Scientist: The target is CutC, a PF03932 family protein from Flavobacteriales.

Target sequence: MLIEICANSLESAVNAEKAGADRIEFCLELGLGGITPSFGMLKTIREHISIPVHVLVRPRSGDFYFSDFEFEGMLRDIELCKELGFDGIVSGVLTQNFSLDLRRTALLIKEASGLCFTFHRAFDWVADPLLVLRQLEDLGVQRILSSGQQRTALQGIELLSDLKSMASNCAIMPGGGVNLANVLTFKNAGFDCVHLSAATLQEVGLNKENLPMSYSPYLEERCRITSNAAIISEIVNKVK

Starting binder: MSNDELIQIMFEIVLIVARKRRENGDSDDDEDEEEMEFLLDLDDEYLNEYLEEFMEELERVGDEEDIERIKRKLSQ

Here is the predicted structure of the unmutated complex.
């Protein structure tokens, strides 16, 4: 069974390679579910990691119904990953109604031509996962990363097993809450690969004198965050 | 129904038809690829005319369950 590590840093990727992982999914900000790494991080990992690296292309946290600007950025990030010599792309796009966006998915796959394409955990939000499996296979997707539409892949193992039995050309990769205690359950169920972070927290020595850098109202996945033009105009008019 | 919703349904039809042609041994990879490329650059002005053409092919080669599902989506 192949082990894919979701690595959020060069340090995580180096540790995963040294520990014998088979593949890296490279992202930033695991706390947000992962976002696209910066250009500088992409160049740096290419110089230090020898095992296959697949890059997460996800411009923000929240839903998967992206604006035209956001989607344009995703296509450019895929182009960059091809130029830098990465092995695969991890991405996913839905319509506003949580169905598979067929046109945009076809565009992502076309842009990623020559790379392995993994459809990520946006799959866990679709209403008809068996239909979407079929559609993704028809579009040429090589892998689906899923928790079986449950909080954890272990809780979703029945759907994951159904998807695996119905898939003809697409690999079903369990992800979400995979750990040392449950990994053998997925191997014994016949899954060819699993996805996990194996991440732990290390304290960094902050104290109450260090002002927080995060702003908790902006950590709400149910909301989009946009600078308000009317508020900006009022401020500009007030000081100009 | 928005134009984006119509384009999604037309993509679904193309995928159904391509699959049924493969199952029946009548597949043409170049034709299937052309139809998908066409949908990627589709002009909004003629959407309903193209939909009629795609529905005719779906009704010719699709099974009853697929045809009924598409018709239900179009009626919403």

Colleague: Every structure and binding outcome here is computed rather than measured.

Scientist: The first step makes F11L and L15V in the binder's helix 1. Phe11 rests against the target's Leu102, Arg103 and Ala106, and Leu15 against its Leu102, Gln135, Asp138 and Leu139. What happens?

Colleague: Predicted binding is far weaker, and the binder has no reliable placement on the target. Both side chains stay hydrophobic but shrink, so they probably leave gaps around the target's Leu102. The starting design remains the current lead.

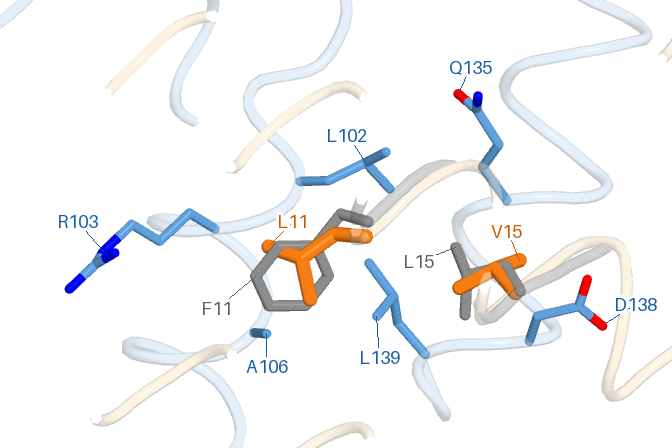
F11L and L15V near target Leu102, Arg103 and Leu139, with old side chains gray, new ones orange and target residues blue. In every panel, a dashed line is a polar contact in that particular model; the discussion ignores those that don't recur across predictions.

Scientist: What about Q8D, F11L and D66E? Binder Gln8 lies against the target's Thr95 and hydrogen-bonds to its Asp101 and Leu102 backbone. Phe11 covers the same patch as before, and binder Asp66 has no lasting contact.

Colleague: Computed binding goes down sharply, with no trustworthy bound structure. An aspartate at position 8 may repel the target's Asp101, but Phe11's ring is gone too, so the causes can't be separated.

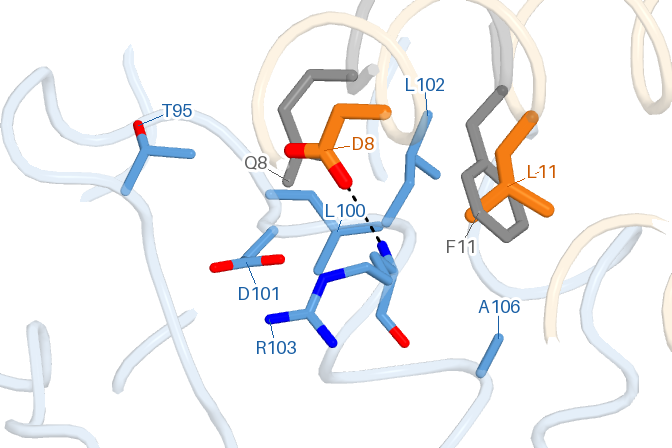
Q8D and F11L beside target Thr95, Asp101, Leu102 and Arg103.

Scientist: And E5D with E12V? Binder Glu5 only grazes the target's Asn97, while Glu12 brushes its Leu102, Leu131 and Gln135.

Colleague: That variant is much less likely to bind, by the model, and its position is uncertain. Such light contacts don't explain so large a drop, though aspartate and valine both suit helices less than glutamate and might unsettle helix 1.

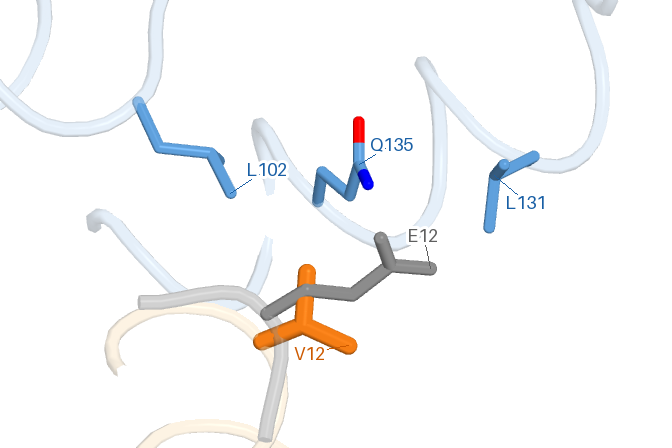
E12V with target Leu102, Leu131 and Gln135.

Scientist: Next are F11N, R19N and L40Y. Binder Phe11 sits on target Leu102, and Arg19 forms a salt bridge with target Asp138 and a hydrogen bond to the Arg134 backbone. Leu40, in binder helix 2, meets target Leu107 while its backbone hydrogen-bonds to target Arg103.

Colleague: Predicted affinity falls steeply, and no dependable complex emerges. Losing a hydrophobic ring, losing a charge pair or crowding position 40 could each contribute.

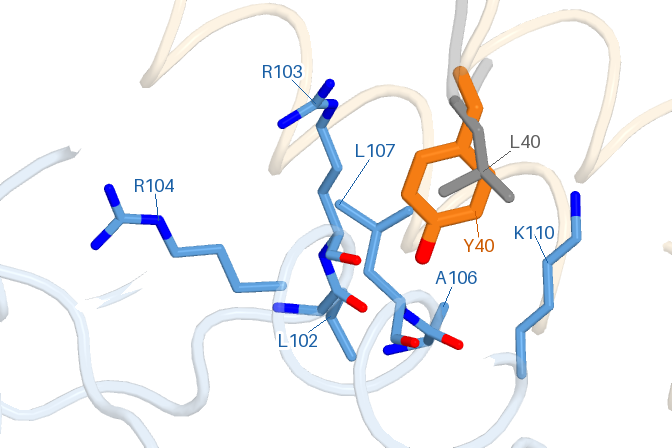
L40Y laid onto the earlier design's pose, near target Arg103, Ala106 and Leu107.

Scientist: How do I7R, F11I and L40A fare? Binder Ile7 skims the target's Arg103, which Phe11 and Leu40 also contact, along with target Leu102 and Leu107 respectively.

Colleague: The result is far inferior by the score, with no clear docking arrangement. The new arginine may repel target Arg103, while the smaller side chains probably cover less of the surrounding hydrophobic surface.

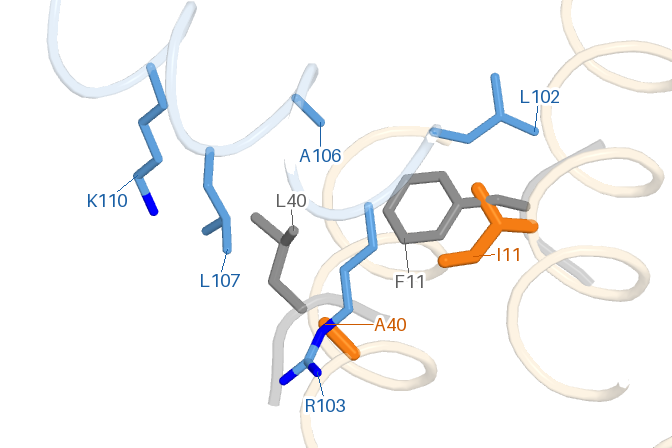
F11I and L40A among target Leu102, Arg103, Ala106 and Leu107.

Scientist: Suppose the changes are E12Y, R19D and M36V. Binder Glu12 lightly touches the target around Leu102, Arg19 pairs with target Asp138, and Met36 just reaches target Leu139.

Colleague: Predicted binding is much weaker, and the new contacts can't be read reliably. Reversing the charge at position 19 would put an acid opposite Asp138, a plausible penalty, although this step doesn't isolate it.

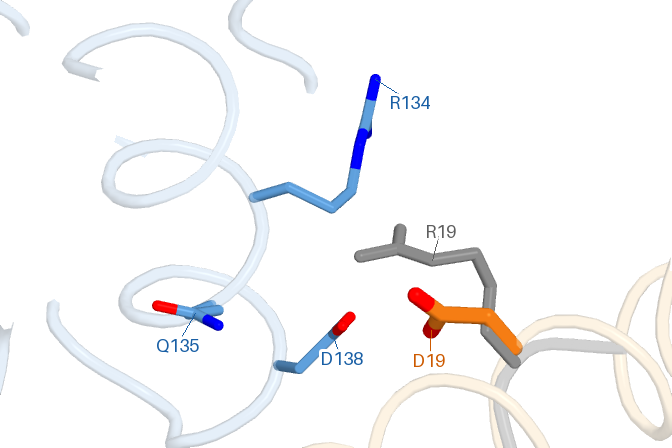
R19D overlaid on the earlier design's pose, with target Arg134, Gln135 and Asp138.

Scientist: What about Q8N and K20A? Binder Gln8 contacts the target's Thr95, Asp101 and Leu102 backbone, while Lys20, further along helix 1, has no consistent partner.

Colleague: Predicted affinity rises, and both changes enter the current lead. Asn8 keeps the hydrogen bonds to Asp101 and the Leu102 backbone and adds one to the target's Arg103 backbone. Elsewhere, binder Phe11 reaches target Leu139, and Glu12 settles against target Leu102 and hydrogen-bonds to Gln135, while Arg19 loses its bond to the target's Arg134 backbone. The shorter amide may let helix 1 seat better, though K20A could also help, since alanine favors helices.

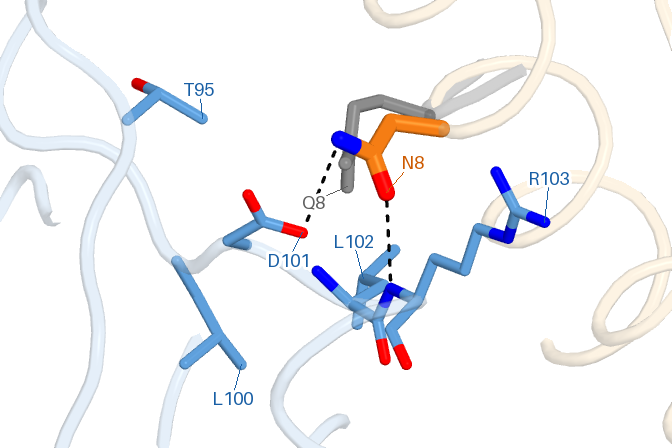
Q8N beside target Asp101, Leu102 and Arg103.

Scientist: From there, take E5L, E12A and R19N. Binder Glu5 grazes target Asn97, Glu12 has those Leu102 and Gln135 contacts, and Arg19 still pairs with target Asp138.

Colleague: Computed binding goes down a long way, leaving no credible placement. Alanine can't make the side-chain hydrogen bond and asparagine can't make the salt bridge, so several losses may add up.

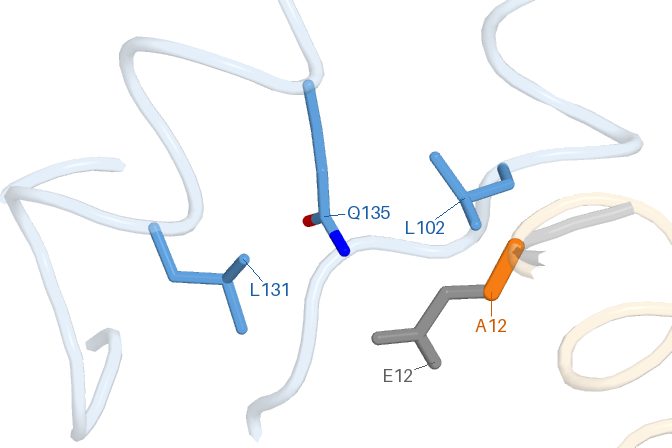
E12A facing target Leu102, Leu131 and Gln135.

Scientist: Then L6F in helix 1, D28T in a loop and Y46K in helix 3. None of the original binder residues holds a contact with the target.

Colleague: Predicted binding is far stronger, and this becomes the current lead. The new residues make no steady target contact either. Binder Glu5 now hydrogen-bonds to target Asn97. Asn8 trades its bonds to the target's Asp101 and Arg103 for one to the Leu100 backbone and nestles against Leu102, while Phe11 leaves target Ala106. These shifts don't readily explain the size of the gain. An effect on the binder's own fold is possible, but no single change can be credited.

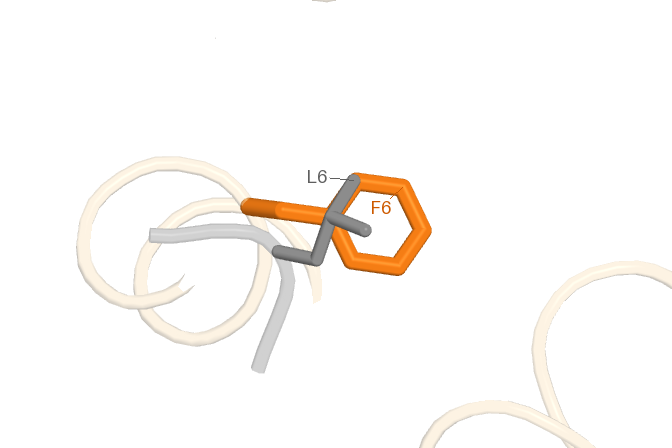
L6F, with no target residue near enough to be drawn.

Scientist: How about N8Y, R19S and D66E? Binder Asn8 bonds to the target backbone at Leu100 and Leu102, Arg19 pairs with target Asp138, and Asp66 in helix 4 now pairs with target Arg134.

Colleague: By the model, this is far less likely to bind, and its bound arrangement is unresolved. Tyrosine is probably too bulky for Asn8's niche, and serine can't replace Arg19's charge. The effect of lengthening Asp66 is unclear.

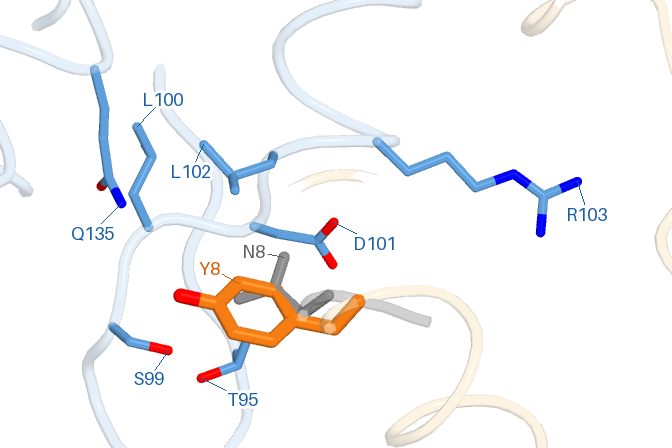
N8Y near target Leu100, Asp101 and Leu102.

Scientist: Now consider E12D, A18M and L47K. Binder Glu12 leans on target Leu102, Ala18 has no regular contact, and Leu47 brushes target Arg103.

Colleague: It is inferior to the current lead by the score. Asp12 keeps the Leu102 contact and hydrogen-bonds to target Gln135, but Lys47 brings positive charge close to Arg103, and binder Leu40 stops resting on that arginine. Repulsion may outweigh the added bond.

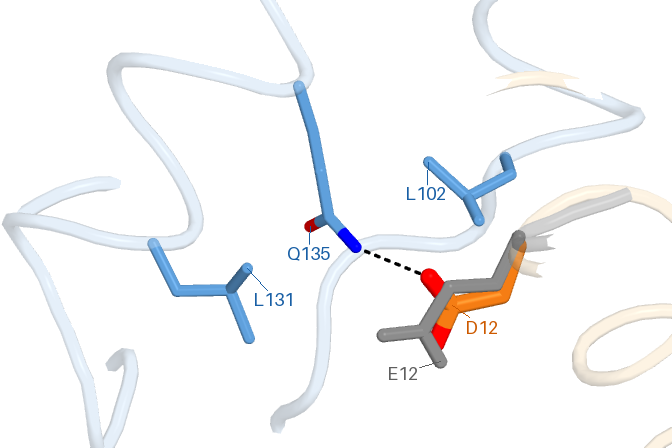
E12D alongside target Leu102, Leu131 and Gln135.

Scientist: What do I7Y and E37I do? Binder Ile7 lies against target Arg103, and Glu37 against target Lys110.

Colleague: Predicted affinity falls a great deal. Tyr7 still meets Arg103, but Ile37 hardly reaches Lys110. Binder Asn8 reverts to its earlier hydrogen bonds, and Glu5 loses its bond to target Asn97. The larger ring may nudge helix 1, while isoleucine removes a favorable charge near the lysine.

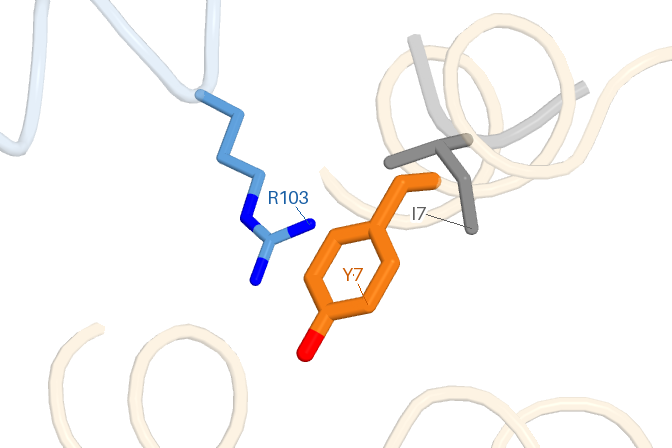
I7Y next to target Arg103.

Scientist: And M36A, D41N and D44E? Binder Met36 skims target Ala106 and Leu139. Asp41 and Asp44 form salt bridges with the target's Lys110 and Arg103, respectively.

Colleague: Computed binding goes down heavily. None of the replacements keeps a steady target contact, and a salt bridge from binder Glu37 to Lys110 doesn't compensate. Glu44 loses its pairing despite keeping the charge, which suggests side-chain length matters too.

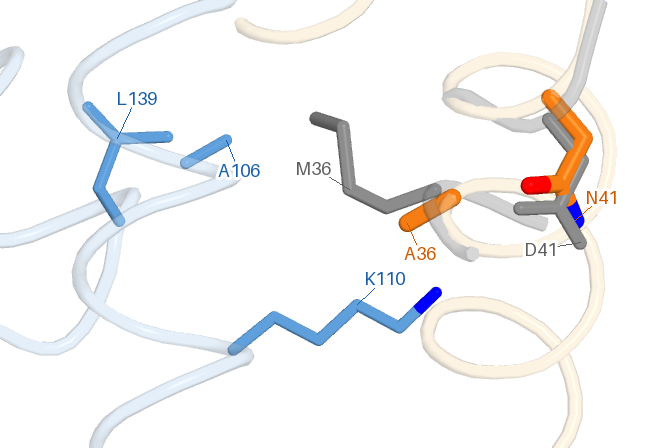
D41N and M36A with target Ala106, Lys110 and Leu139.

Scientist: What happens with E5Q and R19N? Binder Glu5 hydrogen-bonds to target Asn97, and Arg19 lies along the target's Arg134 and pairs with its Asp138.

Colleague: Predicted binding is weaker. Gln5 and Asn19 only graze Asn97 and Asp138, and binder Arg22 also loses its salt bridge to Asp138. That acid seems to favor long, positive partners, though E5Q may share the blame.

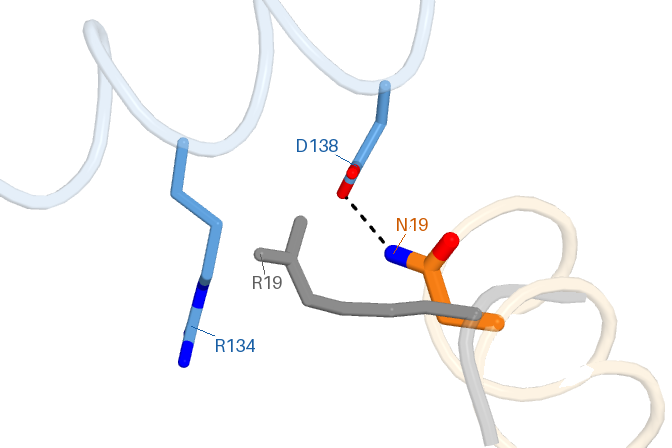
R19N opposite target Arg134 and Asp138.

Scientist: Take N8S, E12I and D41E. Binder Asn8 bonds to the target's Leu100 and Leu102 backbone, Glu12 touches Leu102, and Asp41 pairs with target Lys110.

Colleague: By the score it is greatly inferior, with no convincing complex. Serine may be too short to reproduce asparagine's hydrogen bonds, but either of the other changes could matter as much.

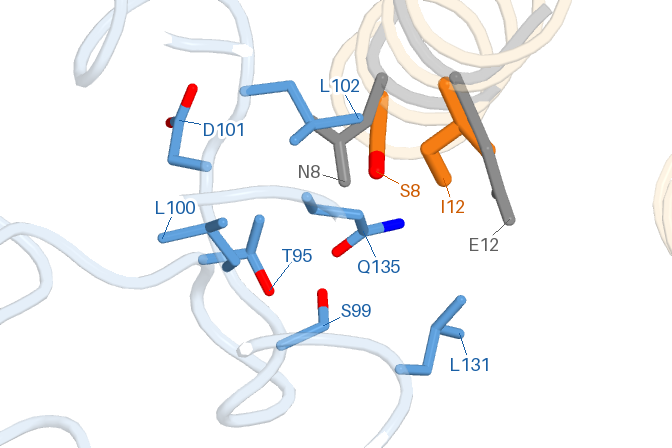
N8S and E12I placed on the earlier design's pose, near target Leu100, Leu102 and Gln135.

Scientist: What about E12Y with L42Y? Binder Glu12 rests on target Leu102, and Leu42, in a binder loop, just reaches target Arg103.

Colleague: Predicted affinity falls sharply. Tyr12 lies against the target's Leu102 and Leu131, Tyr42 stays marginal, and binder Arg22 loses its salt bridge to target Asp138. The added bulk may shift helix 1, though the contacts explain the drop only partly.

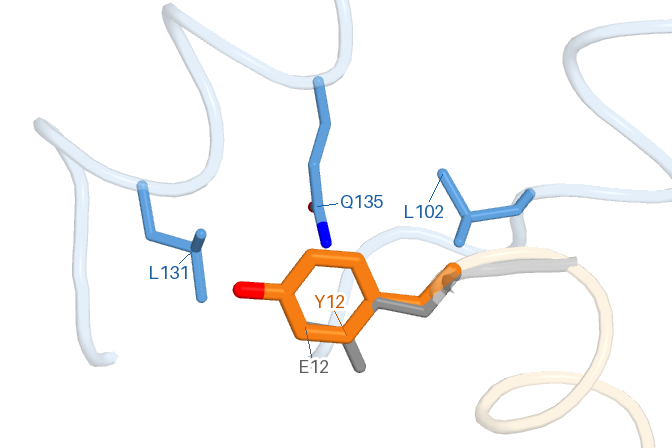
E12Y beside target Leu102, Leu131 and Gln135.

Scientist: Which design comes out best overall?

Colleague: The one carrying L6F, Q8N, K20A, D28T and Y46K. Its predicted binding is far stronger than the starting binder's, and its interface is modelled with confidence.

Its sequence: MSNDEFINIMFEIVLIVARARRENGDSTDDEDEEEMEFLLDLDDEKLNEYLEEFMEELERVGDEEDIERIKRKLSQ

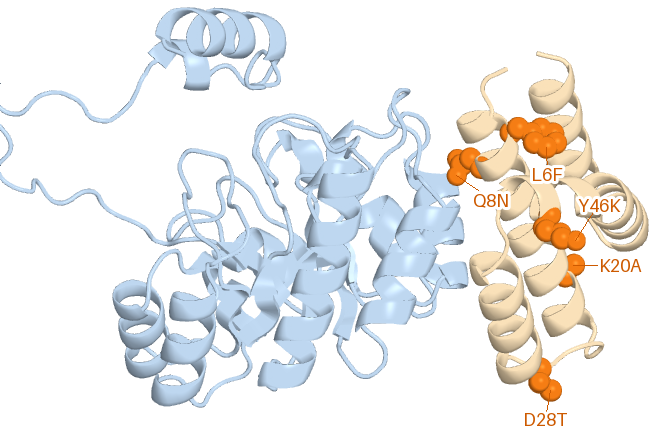
The whole final complex, with the target pale blue, the binder pale orange and side chains that differ from the start as orange spheres.

Scientist: So what does this target want from a binder?

Colleague: The predictions favor a hydrophobic center, with binder Phe11 and Leu15 around target Leu102, Ile7 on target Arg103, and Leu40 against the target's Arg103, Ala106 and Leu107. Beside it, they favor a short amide at binder position 8, bonding to the target backbone at Leu100 and Leu102, and glutamates at binder positions 5 and 12.

Around that center, they favor complementary charges. Binder Arg19 and Arg22 meet target Asp138, while binder Asp41, Asp44 and Asp66 meet target Lys110, Arg103 and Arg134, respectively. Positions away from the interface also appear to matter.

They argue against shrinking the binder's Phe11 or Leu15, putting tyrosine at 7, 8, 12 or 40, removing Arg19's charge, disturbing the aspartates, or adding positive charge near target Arg103. Every step combines changes, so each of these preferences is an inference from the predictions.